# Reading a minibinder's interface with a HEPN-domain protein

Our target was a RiboL-PSP-HEPN domain-containing protein from Gammaproteobacteria. Its site was a largely helical surface, where methionines, leucines and a phenylalanine lay among polar and charged side chains.

The target sequence: MPYYYDLPEDQKTITKADLKSRSEGVQIEIMSVWFFQHYQDPVHQCPYNGREGGYQYIYGGPYDAGEELSDEFGEFIDEEIIEKLASELEDECTEWSGVSLPDDYDDYLINIAGSVADPYKDLLTSIENLRSMISMEFDENHQQTLFKMVFTSTITSMEAFLSEYFIGKIERESYSLRKFVETNTDFEKEKFSLSEVFDRRENIEKYAKEYLVDLLWHNLPKIRPIYKKALNIEFPESIGNLIKATHIRHDLVHRGGKSKEGKIITLHKSDVDDLINEVEKFAKHIEQAGTPEF

The starting minibinder, 84 residues long: MSDPRFERVEQFLDVLEKFVRNPDHDEGVVEQAMEMVRPQFYVTNKGVKKKLSKVLPPEQVRAILRDARREYRERMAFIRSLRQ

Modelled complex:
């Protein structure tokens, strides 16, 4: 199951990042669709075990709608909006059961943006802010926290650049879209009936974007061939330091700042500054390689 | 945040508050710092939920996460009030 949400009106999908920019009404509709994909009134399928025992929550629960919506959407939807939907759901049921959920959801947060006017300029602005942050002086403990925050955000900025740049090319250049679809190995496996050909043709950009927003854009070994095959953009010869940095970022976010071996990760200003410089250089390379030539 | 499982989030919030209290700060820097803290809370929350769900009844897990979320919301609201 991809990291995107179904729109209520049809087969359209939306990313977590796109959801943040949508109207309150659209956000509530998307959250509601998601909620009922994962939760149900226990009266429908849960065994009932006596007066004081209540329902047996064999599919998980009891769940509070506001807590589950906040856990899933609180990163990018205002809590006020979440509370509006939670209140409506609580009028229906106060203690929710789960449905059978696939064990394919990873607790991975990716800020996938759609197209933007100038991804490179946005990256440079973010980098300027990150450099300003690491120049501030804090006590020793807060200084380490700052360096870890900036290190993580630098990788996130690189991911945003890579995704926004690629999606922008797909949107502006039909040739790039065609090359992506024709060279992507997952699309080679896709089969459909002849009766679907017009829908597939008319919506090919939508299908491509749905795939792209589900990618892990910091997985540089996977992203490298996608850039080469679709855009004819070569990554720099050496990306090893960036790959190492993505592993450090994983440990900072998901291992509480400890390595796989349990050692505390300590960052110096130079470690963070070097990463910022590597990301800036990498993005400049991509931008220059993607510039049309005559 | 009082729950030690959210210590990293508390550390991020402390740094964010220092940025907001600095009278010479750039508003763009503050906005970016705020967007750096929010993901850390929700990633931590999901990790704590996953770990505790293996060893605690759902009601106890829900109570722990509800308290943490309330504290986070209160701290962020306070920090936002310092900008005005």
């Amino acid at each position: 199951m991809p990291y995107y949400y179904d729109l209520p009106e049809d087969q359209k999908t939306i990313t977590k990042a796109d959801l943040k920019s949508r109207s309150e009404g659209v956000q509530i509709e998307i959250m509601s669709v998601w909620f009922f994909q994962h939760y149900q009134d226990p009266v429908h399928q849960c065994p009932y075990n006596g007066r004081e025992g209540g329902y047996q929550y064999i599919y998980g629960g009891p769940y509070d709608a506001g807590e589950e919506l906040s856990d899933e959407f609180g990163e990018f939807i205002d809590e006020e909006i979440i509370e509006k939907l939670a209140s409506e759901l609580e009028d229906e049921c106060t203690e929710w059961s789960g449905v059978s959920l696939p064990d394919d959801y990873d607790d991975y947060l990716i800020n996938i943006a759609g197209s933007v006017a100038d991804p490179y300029k946005d990256l440079l602005t973010s980098i300027e802010n990150l450099r300003s942050m690491i120049s501030m002086e804090f006590d020793e403990n807060h200084q380490q926290t700052l360096f870890k925050m900036v290190f993580t955000s630098t990788i996130t900025s690189m991911e945003a650049f890579l995704s926004e740049y690629f999606i922008g090319k797909i949107e502006r250049e039909s040739y790039s879209l065609r090359k992506f679809v024709e060279t992507n190995t997952d699309f080679e496996k896709e089969k459909f009936s002849l009766s679907e050909v017009f829908d597939r043709r008319e919506n090919i950009e939508k299908y491509a974007k749905e795939y792209l927003v589900d990618l892990l854009w910091h997985n540089l070994p996977k992203i490298r061939p996608i850039y080469k095959k679709a855009l004819n953009i070569e990554f720099p010869e050496s990306i090893g330091n960036l790959i190492k940095a993505t592993h450090i970022r994983h440990d900072l976010v998901h291992r509480g700042g400890k390595s796989k071996e349990g050692k505390i990760i300590t960052l110096h200003k130079s470690d963070v500054d070097d990463l910022i410089n590597e990301v800036e250089k990498f993005a400049k390379h991509i931008e220059q390689a993607g510039t049309p030539e005559f | 945040m009082s729950d030690p499982r959210f210590e990293r989030v508390e550390q991020f919030l402390d740094v964010l508050e220092k940025f907001v209290r600095n009278p010479d700060h750039d508003e763009g820097v503050v906005e970016q710092a705020m967007e750096m803290v929010r993901p850390q809370f929700y990633v931590t929350n999901k990790g704590v939920k996953k770990k505790l769900s293996k060893v605690l009844p759902p009601e106890q897990v829900r109570a722990i996460l509800r308290d943490a979320r309330r504290e986070y919301r209160e701290r962020m609201a306070f920090i936002r009030s310092l900008r005005q």

Every structure here was computed, and every verdict on binding came from a predicted score for the interface, with nothing measured. Each variant was made from, and compared with, the best design so far, which I'll call the reference. Substitutions always refer to the binder.

## Helices 1 and 2 and the loop between them

Let's begin in helix 2, where p.Pro39Arg was superior by the score. Proline had only grazed target Glu75, whereas arginine formed a salt bridge with it and lay against target Thr156 as the binder repositioned. Charge pairing may have contributed, as may relieving a helix of proline. This variant became the reference.

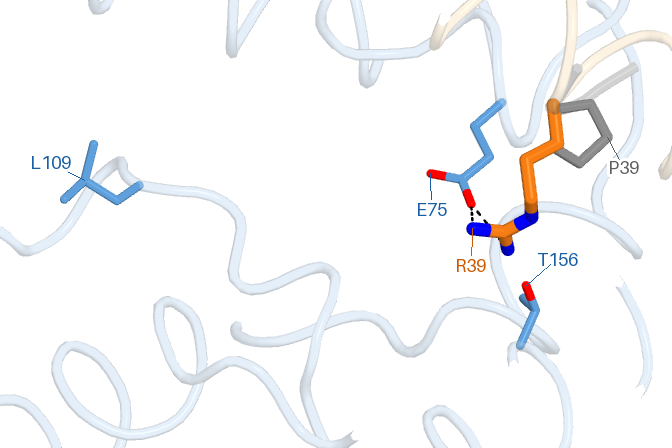
The p.Pro39Arg substitution, with the old side chain gray, the new one orange, and target Glu75, Leu109 and Thr156 blue. Throughout, dashed lines are the polar contacts of just the one model drawn; the text goes by what most predictions agree on, which may be fewer bonds.

The pair p.Phe12His + p.His25Ala was expected to help, and was carried forward. In helix 1, histidine kept phenylalanine's contact with target Met149 but lost Thr145. In the loop, alanine met target Met136, as histidine had. These contacts didn't explain the gain, and neither substitution could be credited alone.

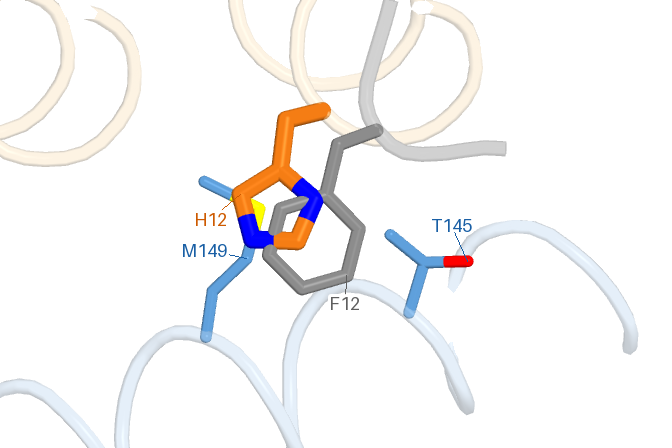
The p.Phe12His substitution beside target Thr145 and Met149.

With p.Ala25Ser, the score hardly moved, so alanine stayed. Alanine had rested against target Met136, while the more polar serine only brushed it, suggesting that this contact mattered little.

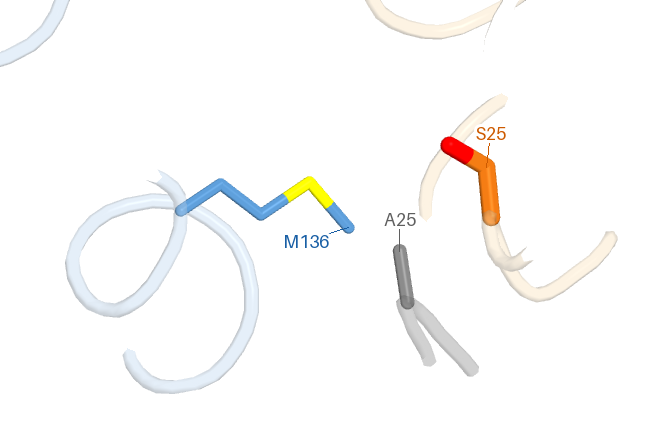
The p.Ala25Ser substitution beside target Met136.

## Farther along helix 2, and helix 3

Reversing a charge in helix 2, p.Lys49Glu was predicted to be neutral. Lysine had lacked a lasting partner. Glutamate hydrogen-bonded to target Tyr63, and binder Arg66 paired with target Glu67, yet these additions brought no net advantage, and the reference stood.

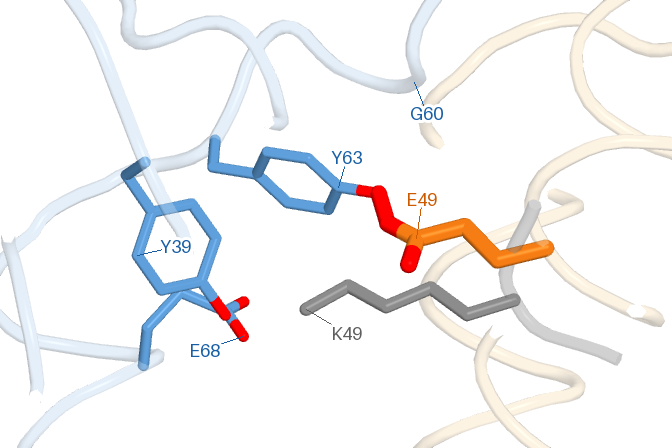
The p.Lys49Glu substitution with target Tyr39, Gly60, Tyr63 and Glu68.

In helix 3, p.Arg69Gln scored level with the reference and was set aside. Arginine's initial salt bridge to target Asp71 had already gone, and neither side chain engaged the target consistently here.

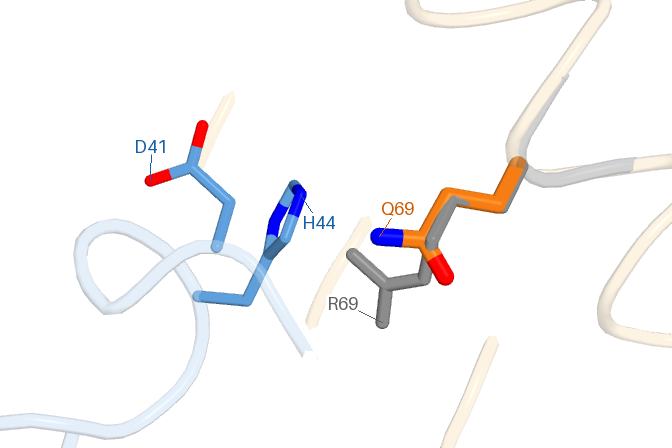
The p.Arg69Gln substitution near target Asp41 and His44, with the old binder overlaid on the new pose.

## Along helix 2 and across to helix 3

Early in helix 2, p.Val29Trp was expected to hurt greatly. Valine had sat against target Asn129 and Met133, and tryptophan reached Ser132 and Met136 as well. But the binder shifted, and its Met36 lost target Leu130 and Val150. The bulky ring may have disturbed the surrounding fit, and valine stayed.

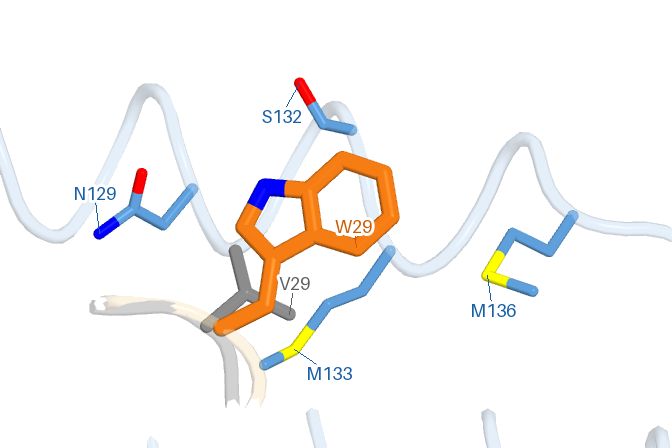
The p.Val29Trp substitution with target Asn129, Ser132, Met133 and Met136, the old binder overlaid on the new pose.

At the same position, p.Val29Arg was far inferior by the score and was dropped. Arginine exchanged valine's partners for target Ser132, while binder Gln32 lost its hydrogen bond to target Ser126. Taken together, the two replacements suggested that this spot suited a compact, nonpolar side chain.

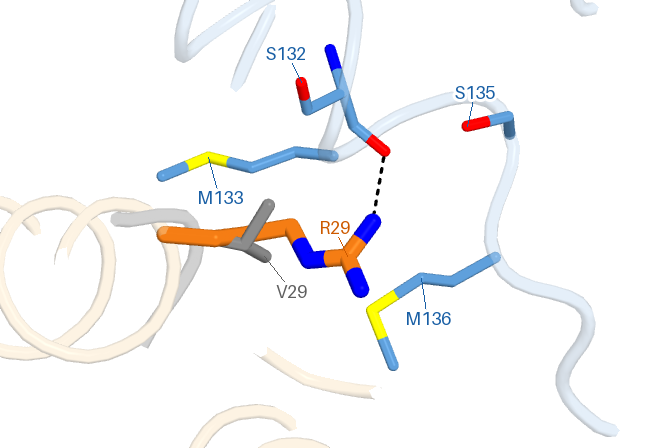
The p.Val29Arg substitution with target Ser132, Met133, Ser135 and Met136, the old binder overlaid on the new pose.

Back down the helix, p.Lys49Thr made no appreciable difference to the score. Unlike lysine, threonine settled against target Gly60. Among other rearrangements, binder Arg69 paired with target Glu68, while binder Arg39 approached the similarly charged target Arg249. Gains and costs may have cancelled, and lysine remained.

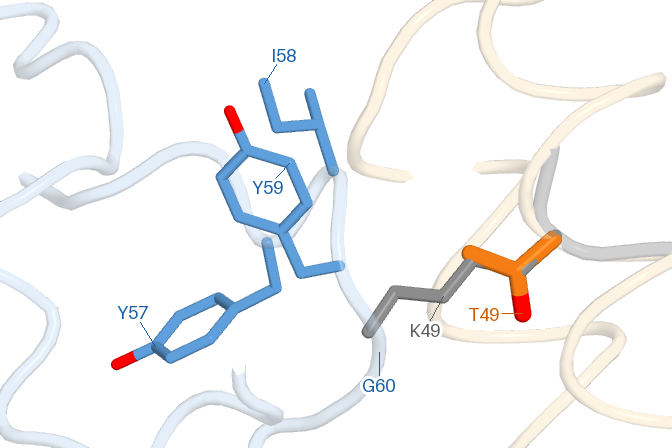
The p.Lys49Thr substitution with target Tyr57, Ile58, Tyr59 and Gly60, the old binder overlaid on the new pose.

Spanning helices 2 and 3, p.Arg38Pro + p.Arg73Lys was inferior by the score and wasn't kept. Neither arginine had held a regular partner, nor did proline, and lysine merely skimmed target Pro62. Helix 1 gained contacts, but binder Met36 lost target Leu130 and Val150, and binder Arg39 lost target Thr156. Proline might have distorted helix 2, though its effect wasn't isolated.

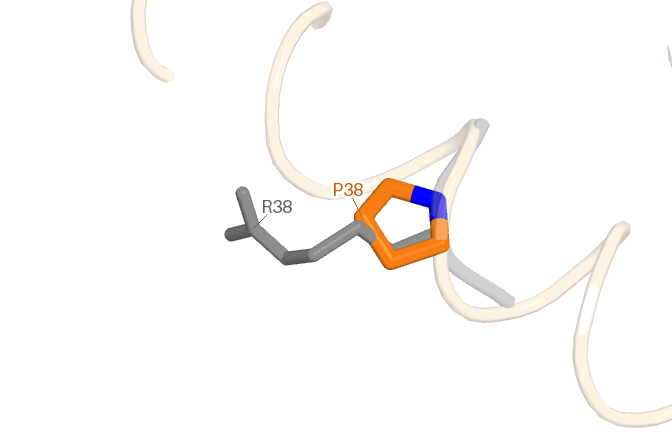
The p.Arg38Pro substitution, with the old binder overlaid on the new pose and no target residue near enough to draw.

Within helix 2, p.Glu35Lys + p.Tyr42Phe was expected neither to help nor to hurt, leaving the reference in place. Binder position 35 stayed unengaged. Phenylalanine found target Tyr105 where tyrosine had lacked a partner, but binder Gln32 lost its hydrogen bonds to target Ser126 and Asn129, perhaps offsetting the aromatic contact.

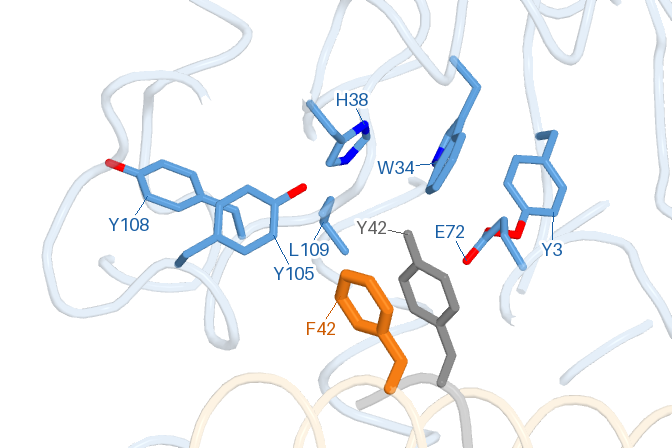
The p.Tyr42Phe substitution among target residues including Trp34, Tyr105 and Tyr108.

## The face of helix 1

Turning to helix 1, p.Asp14Gln left the score essentially unchanged. Glutamine turned aspartate's glancing contact with target His142 into a hydrogen bond. Exposed hydrogen bonds compete with water, which may be why this one added so little. Aspartate was retained.

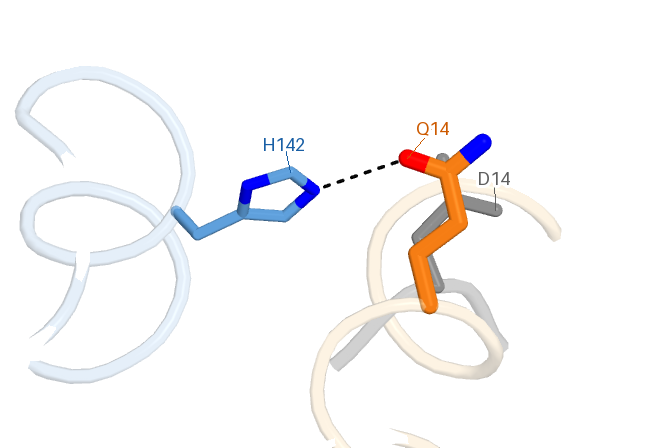
The p.Asp14Gln substitution beside target His142.

Nearer the amino terminus, p.Arg8Tyr was superior by the score and became the reference. Arginine had touched target Gly256, while tyrosine lay across target Lys148, Leu252, Gly256 and Gly257. A neutral ring plausibly suited this surface better than a positive charge near a lysine. Binder Gln11 also met target Thr145, and binder Gln40 hydrogen-bonded to the backbone of target Val253. Notice that binder Met36 lost target Leu130 and Val150 here too, so that loss alone was unlikely to explain the earlier setbacks.

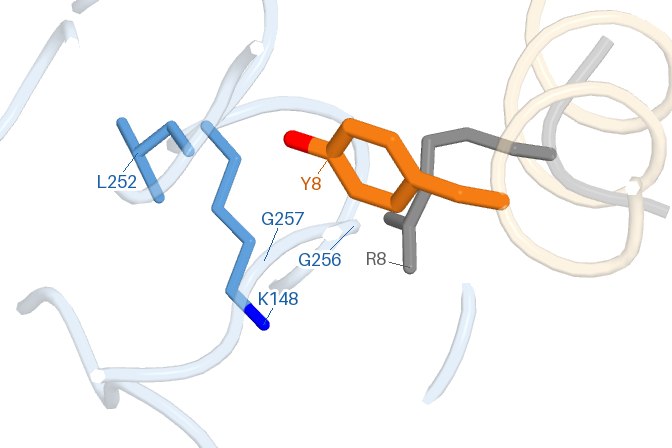
The p.Arg8Tyr substitution with target Lys148, Leu252, Gly256 and Gly257.

## The middle of helix 2, helix 3 and the loop

The combination p.Tyr42Trp + p.Arg80Leu roughly tied on the score and wasn't adopted. Tryptophan replaced an unengaged tyrosine and hydrogen-bonded to the backbone of target Asp71, without evident benefit. In helix 3, neither arginine nor leucine made a persistent contact.

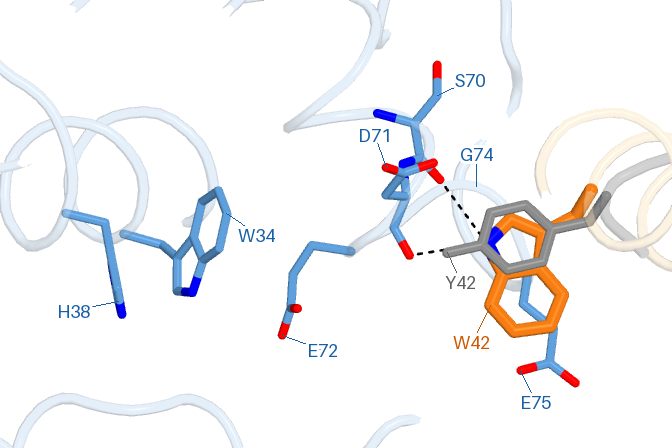
The p.Tyr42Trp substitution among target residues including Trp34, Asp71 and Glu75.

Nearby, p.Gln40Tyr was expected to hurt badly. Tyrosine still lay against target Val253, but glutamine's hydrogen bond to that backbone disappeared, and binder Tyr8 lost target Leu252. The slimmer amide probably offered a geometry that the ring couldn't reproduce. Glutamine stayed.

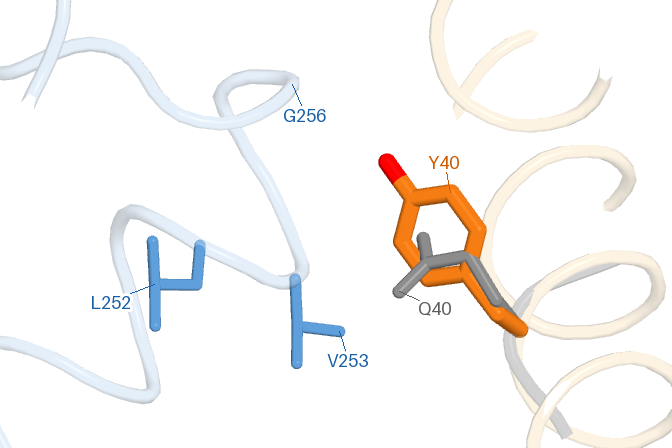
The p.Gln40Tyr substitution with target Leu252, Val253 and Gly256, the old binder overlaid on the new pose.

In the loop, p.Ala25Thr was on a par with the reference by the score, and alanine remained. By now alanine only brushed target Met136, and threonine did likewise, consistent with a position that tolerated various small residues.

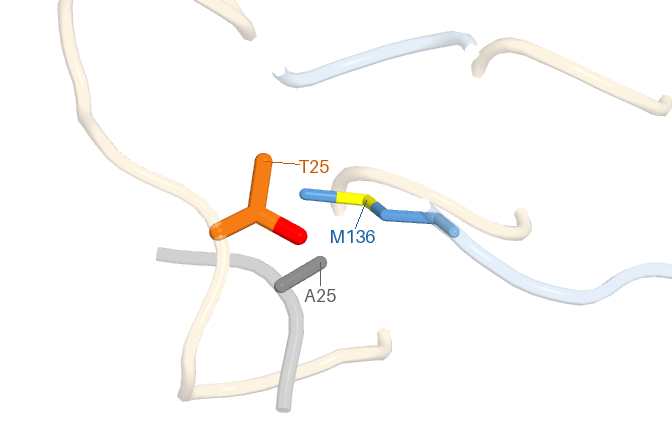
The p.Ala25Thr substitution beside target Met136.

## The whole interface

The best design overall carried p.Arg8Tyr + p.Phe12His + p.His25Ala + p.Pro39Arg. It was far superior to the start by the score, and its interface was predicted with confidence.

Its sequence: MSDPRFEYVEQHLDVLEKFVRNPDADEGVVEQAMEMVRRQFYVTNKGVKKKLSKVLPPEQVRAILRDARREYRERMAFIRSLRQ

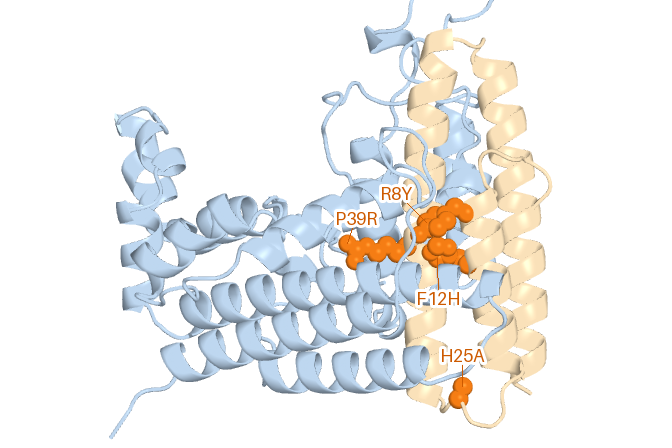
The final complex, with the target pale blue, the binder pale orange, and side chains differing from the start as orange spheres.

So what did this target want? The predictions favored a nonpolar centre, with binder Val15, Phe19 and Met36 covering the patch around target Met133, Phe138, Leu146 and Met149, although those binder positions were never varied. Beside it, binder Gln32 supplied hydrogen bonds to target Ser126 and Asn129.

Around that centre, they favored an aromatic ring at binder position 8, a compact hydrophobic residue at 29, and an amide at 40 that reached the target's backbone. Arginine was preferred to proline at 39, though it ended up against target Met1 and Thr156 without its earlier salt bridge. Binder His12 and Ala25 were supported as a pair.

The predictions argued against large side chains at binder position 29, tyrosine at 40 and, more tentatively, proline within helix 2. Extra contacts from binder positions 14, 42 and 49 earned little, so the modelled advantage lay in preserving the central fit and matching the side chains that bordered it.